Side-chain changes in a minibinder against a DUF86 domain-containing protein

The starting design is an 80-residue helical minibinder that sits against a mostly helical face of its target, a DUF86 domain-containing protein from Cyanophyceae. Every structure and effect described here comes from a computed prediction of the interface, not from measurement.

Target sequence: MTPRKIRDFLNDMISSIDLTQEFIAGLTFKTFEDDQKTIFAVSRAIEIIGEASKQIPKEICEQYSAIPWKAIAGMRDKMIHHYFGVNLKILWNTVNNDLPVLKPELLKILNNLTD

Starting design: QSLPEDFDPRILRKIVRKFAKLLNQGLSPGFLGIALAYVLTEVKEEEPDFTEDKFNYYYNEMAEYKDAFIKLVEEERKLQ

Predicted complex (target, then binder):
Amino acid sequence: MTPRKIRDFLNDMISSIDLTQEFIAGLTFKTFEDDQKTIFAVSRAIEIIGEASKQIPKEICEQYSAIPWKAIAGMRDKMIHHYFGVNLKILWNTVNNDLPVLKPELLKILNNLTD
Amino acid sequence: QSLPEDFDPRILRKIVRKFAKLLNQGLSPGFLGIALAYVLTEVKEEEPDFTEDKFNYYYNEMAEYKDAFIKLVEEERKLQ
Repeated sequence: MTPRKIRDFLNDMISSIDLTQEFIAGLTFKTFEDDQKTIFAVSRAIEIIGEASKQIPKEICEQYSAIPWKAIAGMRDKMIHHYFGVNLKILWNTVNNDLPVLKPELLKILNNLTD
Repeated sequence: QSLPEDFDPRILRKIVRKFAKLLNQGLSPGFLGIALAYVLTEVKEEEPDFTEDKFNYYYNEMAEYKDAFIKLVEEERKLQ
């Protein structure tokens, strides 16, 4: 896989994280759980992040083991398809607490990639 | 505060050991939510009596009392 393709996948992840932050801006969990439009948008962004993460070469994933690559790759299947009243809380906590931590870690990978 | 006393000790140990393994592999503790959901999903797949209701209960309590959960995980890491 070429460095350009790896950058594309990392940028897809980063752009989707940024969108989730924009989508939830000014919301609380209570207003989020009643906002079906935002839930769909966030869920789609999570799917994009998970799918793009699967394309990251294993060698890079091993170099950046602070990132939970397996959990990110399975996010959609684990969080969205396991519907309970908790799925929205898991989704909310992921976007609020985990994705902001993920973004700077992805930027480190981008900055260290060589052509 | 402390985790509920009605957690099944065998299941709790399984969750704690799985999470400790992730931290020992280098996982940042800043990813608690994603990692916890992932670990609980694995437990649900492996344990026929670990229902969706138990998944929700364990997630909610561990996310609520995360300091107590992390304390157990760190104790487990010292044994590994």

The binder's first loop lies along target residues S65 to P68, and its F31 rests among target P68, V101 and L102. From the second helix, binder I34 meets target A71, M75, T94 and D98, while the backbone at binder G33 and I34 hydrogen-bonds to that same aspartate. From the third helix, binder F55 and Y59 cover target I90. Mutations are always in the binder, and each trial is compared with the current lead, initially this design.

The first trial is L27F, at a loop leucine that rests on target P68. The mutation likely disfavors complex formation. The phenylalanine keeps that contact, reaches target A66 and gains a backbone hydrogen bond to target S65, but binder S28 stops packing against A66. The larger ring may disturb how its neighbor sits.

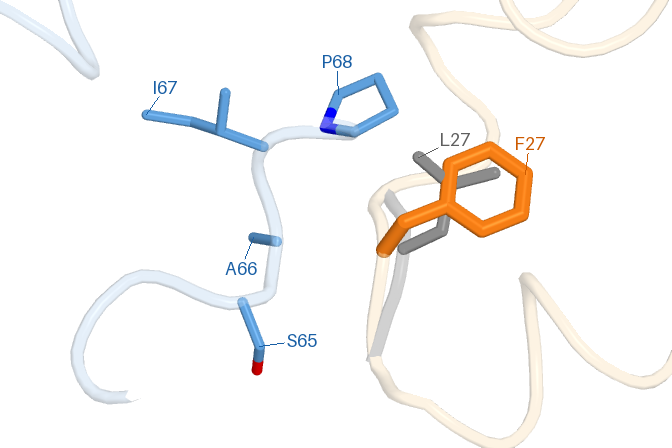
L27F beside target S65, A66, I67 and P68, with the old side chain in gray, the new one in orange and target residues in blue. In every panel, a dashed line is a polar contact in that particular model; the text follows the consensus of the predictions, so the two can differ.

L32F changes a second-helix leucine that only grazes target D98. Following this mutation, the binder is predicted to bind more tightly, and it becomes the current lead. The ring itself makes little contact, but binder F55 now meets target H82 and binder N60 hydrogen-bonds to target N87. The benefit may be indirect, through the way the binder's helices settle.

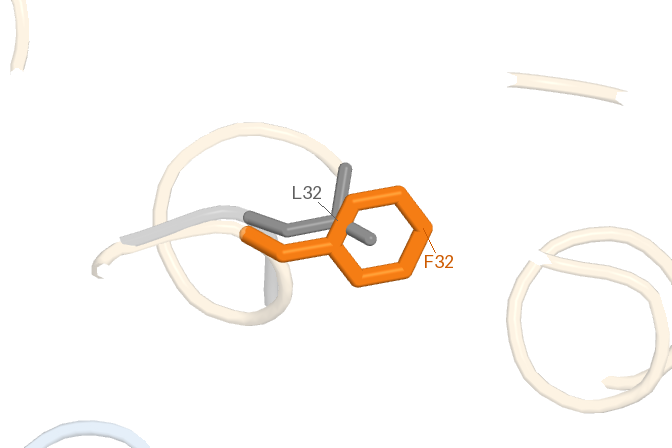
L32F, with no target residue close enough to be drawn.

I34N replaces the isoleucine lying among target A71, M75, T94 and D98. In the current lead, it seems strongly unfavorable to predicted binding. The complex can no longer be modelled with confidence, so there are no new contacts to inspect. A polar amide is probably a poor substitute for a hydrocarbon against this partly hydrophobic patch.

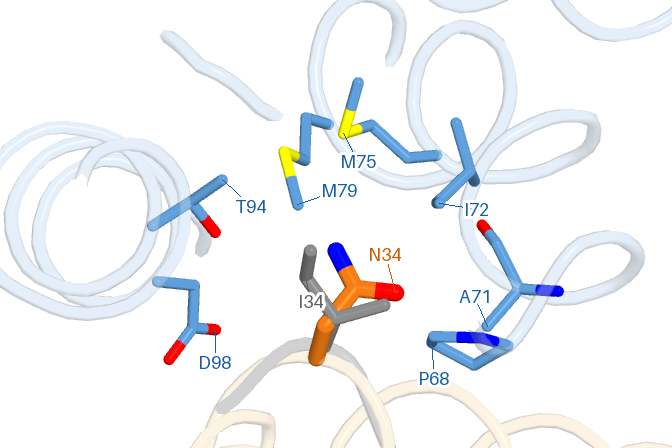
I34N with target residues including A71, I72, M75, M79, T94 and D98.

S28I/T41Q changes a loop serine that pairs backbone to backbone with target A66 and a second-helix threonine that leans on target K78. The pair likely disfavors complex formation. Both positions keep their contacts and the isoleucine reaches target E105, but the binder's third helix loses contacts with target H82 and N87. Either mutation could be responsible.

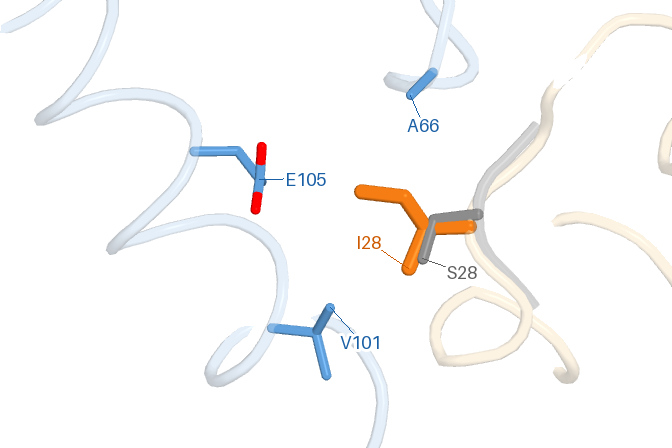
S28I with target A66, V101 and E105.

F31M replaces the loop phenylalanine nestled among target A66, P68, V101 and L102. With this mutation, the binder is expected to bind far less tightly, and no reliable arrangement of the complex emerges. Methionine is also hydrophobic, which suggests that the ring's breadth and rigidity matter here.

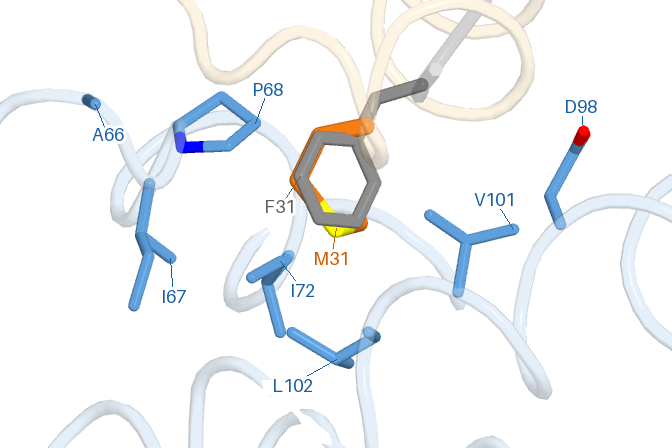
F31M with target residues including A66, I67, P68, V101 and L102.

S28V changes only the serine that touches target A66 and bonds to its backbone. Placed in the current lead, it appears highly unfavorable to modelled binding. Valine keeps both interactions, and binder E45 gains packing against target K78, so the contacts do not explain the drop. One possibility is that a side chain branched so near the backbone strains this loop.

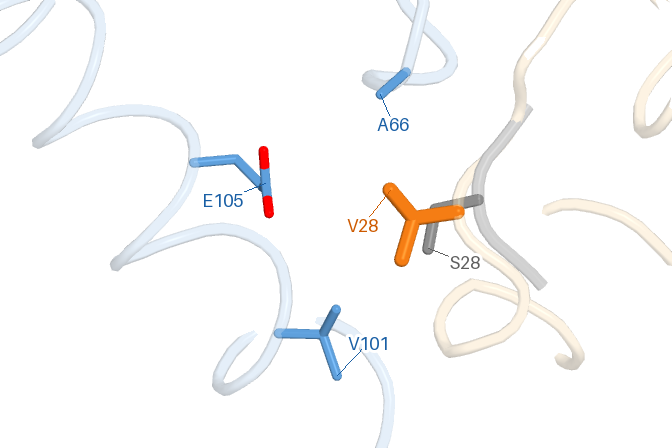
S28V with target A66, V101 and E105.

L27Y/F31L changes two loop residues that share target P68, with the phenylalanine also touching target A66, V101 and L102. Together they likely disfavor complex formation by a wide margin. Both still meet the proline, but the new leucine misses target A66, and the binder's third helix loses contacts with target H82 and N87. Losing the ring at position 31 is a plausible cause, though the tyrosine may contribute.

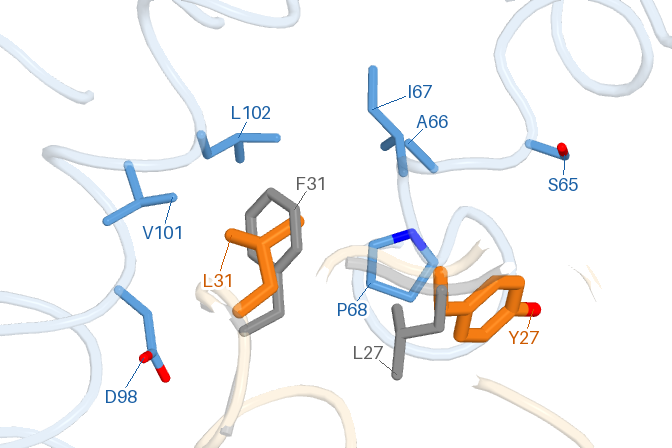
L27Y/F31L with target S65 to P68, D98, V101 and L102.

A35I/T41S alters two second-helix residues, an alanine with no consistent target contact and the threonine against target K78. Following these mutations, the binder is predicted to hold the target more tightly, and both join L32F in the current lead. The isoleucine brushes target P68, the serine stays on target K78, and binder Y38 now reaches that lysine too, although the two contacts gained with L32F disappear. The helix may seat better, but neither mutation can be credited alone.

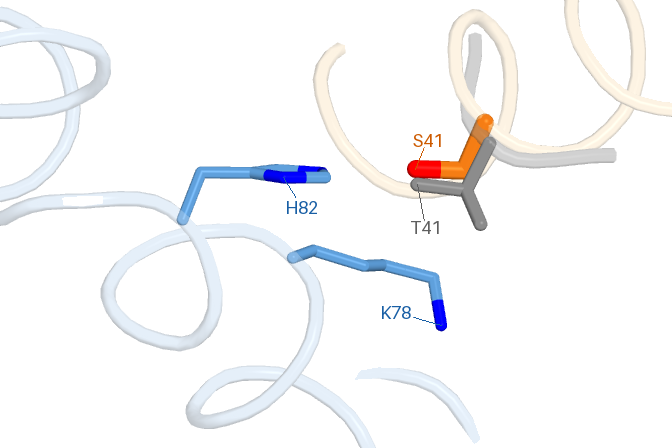
T41S with target K78 and H82.

S28F/F32N replaces the serine paired with target A66 and the phenylalanine whose backbone, in the current lead, hydrogen-bonds to target D98. The combination seems very unfavorable to predicted binding. The binder shifts and both hydrogen bonds vanish, leaving the asparagine without a steady partner. The new ring lies on target P68, which binder L27 and F31 no longer touch, so it may displace them, though the asparagine could also drive the shift.

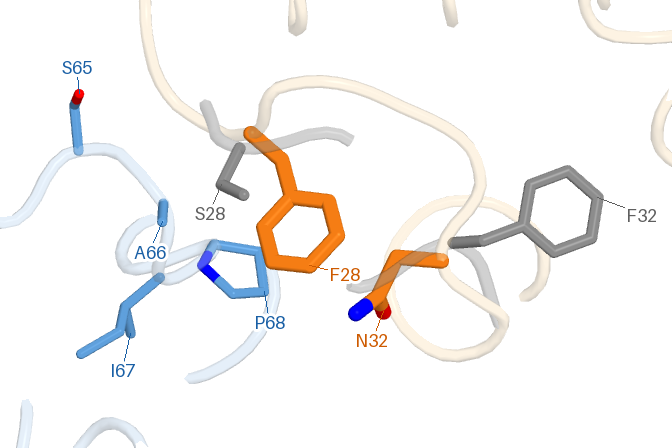
S28F/F32N with target S65 to P68, the old binder laid onto the new pose.

A37E changes a second-helix alanine in faint contact with target K78 and I90. It likely leaves complex formation about the same and is not carried forward. The glutamate lies against the lysine without a salt bridge, while binder Y38 loses that lysine and binder I34 loses target T94. Gain and loss may cancel.

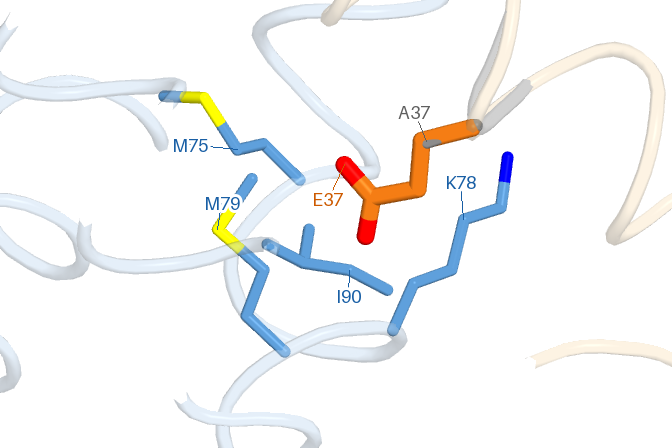
A37E with target M75, K78, M79 and I90.

I35L swaps the isoleucine that brushes target P68 for its isomer. The binder is expected to bind about as tightly as the current lead, which stays in place. Leucine sits more fully on the proline, but binder Y38 loses target K78. The position appears to accept either hydrophobic shape.

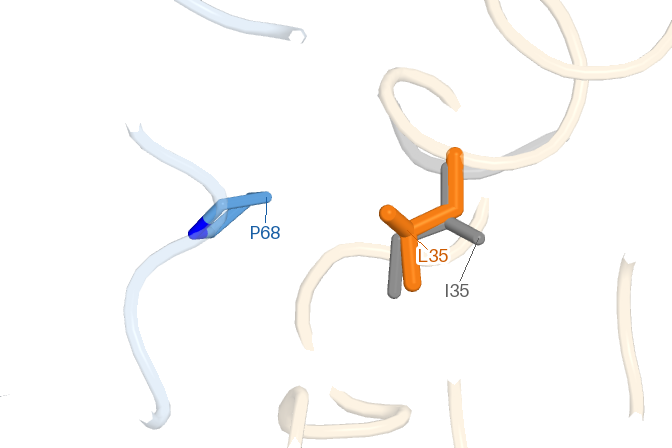
I35L with target P68.

Y38H replaces the second-helix tyrosine lying across target K70, A71 and K78. It seems inconsequential for predicted binding, and the tyrosine stays. Histidine touches the same residues, suggesting that a smaller ring covers this surface adequately.

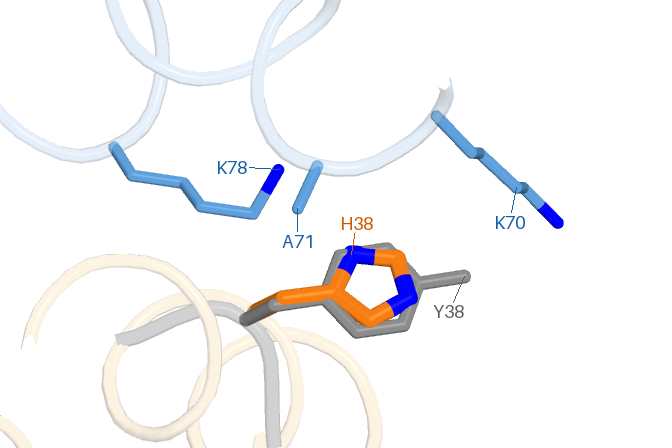
Y38H with target K70, A71 and K78.

G30E adds a side chain to a loop glycine that hardly reaches target D98 and V101. It likely has little effect on complex formation and is not kept. The glutamate settles against target V101 while binder I34 loses target T94, perhaps another even exchange.

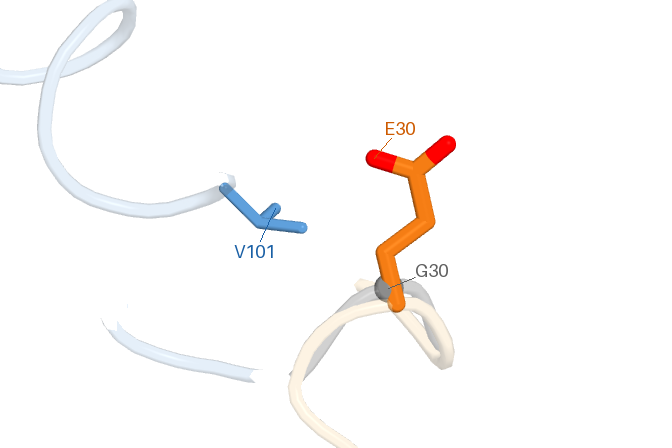
G30E with target V101.

S28M/N56Y changes the serine paired with target A66 and a third-helix asparagine that hydrogen-bonds to the backbone of target V86. Afterward, the binder is predicted to bind about as tightly as before, so the current lead stands. Methionine keeps the backbone pairing and reaches target E105, while tyrosine trades the asparagine's hydrogen bond for packing against target N87 and I90. An unbranched chain may suit position 28 better than valine does, though the two mutations could also offset each other.

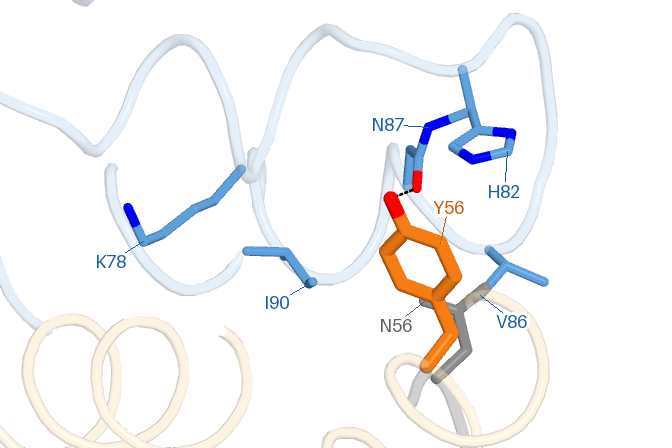
N56Y with target K78, H82, V86, N87 and I90.

E52D/F55L shrinks two third-helix residues, which touch target V86 and I90 respectively. In the current lead, the pair appears to make little difference to modelled binding and is not adopted. The aspartate has no steady contact and the leucine only skims target I90, so the original contacts probably contribute little.

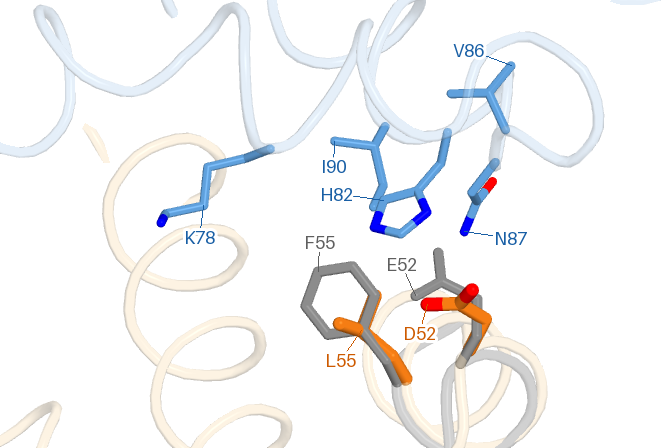
E52D/F55L with target K78, H82, V86, N87 and I90.

G33N replaces a glycine near the start of the second helix, whose backbone hydrogen-bonds to target D98. It likely favors complex formation and enters the current lead. Asparagine keeps the backbone bond, adds a side-chain hydrogen bond to the same aspartate, and fits against both it and target N93. Matching an amide to this polar patch apparently outweighs the packing lost between binder S28 and target A66.

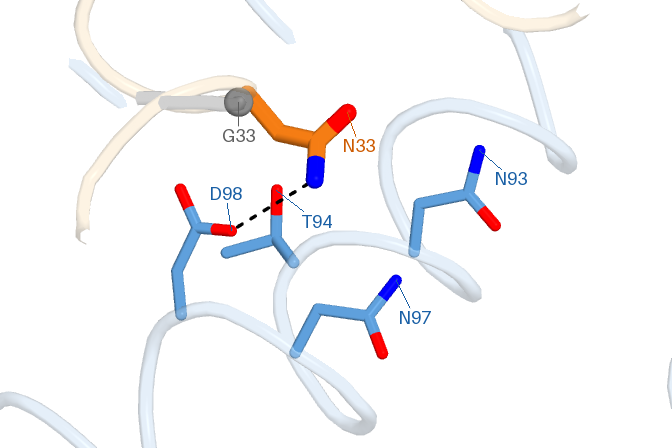
G33N with target N93, T94, N97 and D98.

F31N/N33S changes the phenylalanine now among target I67, P68, V101 and L102, along with the asparagine against target N93 and D98. Following these mutations, the binder is expected to bind less tightly, and neither is kept. Position 31 retains only target P68, and the serine hydrogen-bonds to target T94 in place of the side-chain bond to target D98. Binder F32 gains a backbone bond to that aspartate, and binder I35 closes onto the proline. Lost hydrophobic packing is a reasonable explanation, but the two mutations are not separated.

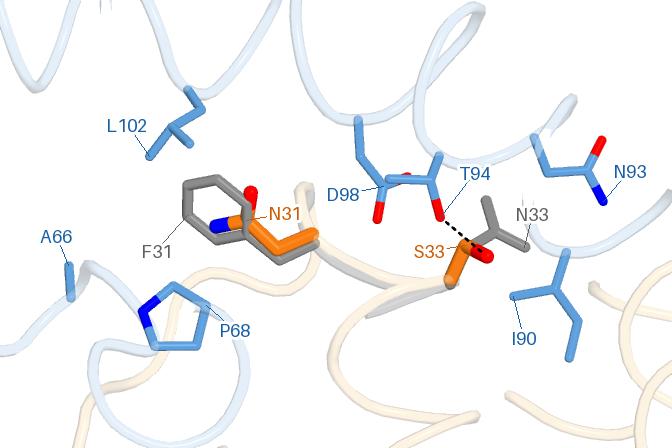
F31N/N33S with target residues including P68, N93, T94, D98 and L102.

The best design overall carries L32F/G33N/A35I/T41S. It ranks far above the start in predicted binding, and its interface is modelled with confidence.

Final design: QSLPEDFDPRILRKIVRKFAKLLNQGLSPGFFNIILAYVLSEVKEEEPDFTEDKFNYYYNEMAEYKDAFIKLVEEERKLQ

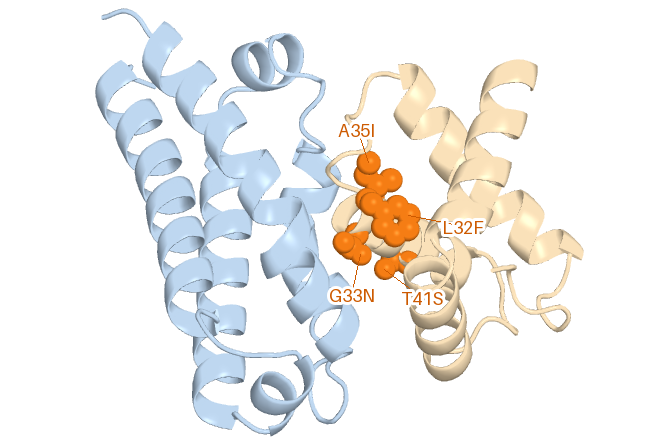
The whole final complex, with the target in pale blue, the binder in pale orange and side chains that differ from the start as orange spheres.

Against this target, the predictions favor two hydrophobic anchors: an aromatic ring at binder position 31, among target I67, P68, V101 and L102, and a nonpolar side chain such as isoleucine at binder position 34, against target A71, I72, M75 and M79. Between them, they favor hydrogen bonds to target D98 from the binder's backbone and from an asparagine at 33. Phenylalanine at binder position 32 is also favored, perhaps indirectly, as is isoleucine or leucine at 35 combined with serine at 41. Binder positions 30, 37, 38, 52, 55 and 56 appear to tolerate the changes tried, without gain.

The predictions argue against giving up the ring at binder position 31, making 34 polar, placing an aromatic residue at 27 or putting valine at 28, where isoleucine and phenylalanine also fare poorly in paired mutations. Along the target's S65 to P68 stretch, they favor keeping the binder's leucine and serine, even when larger side chains would touch more of the target.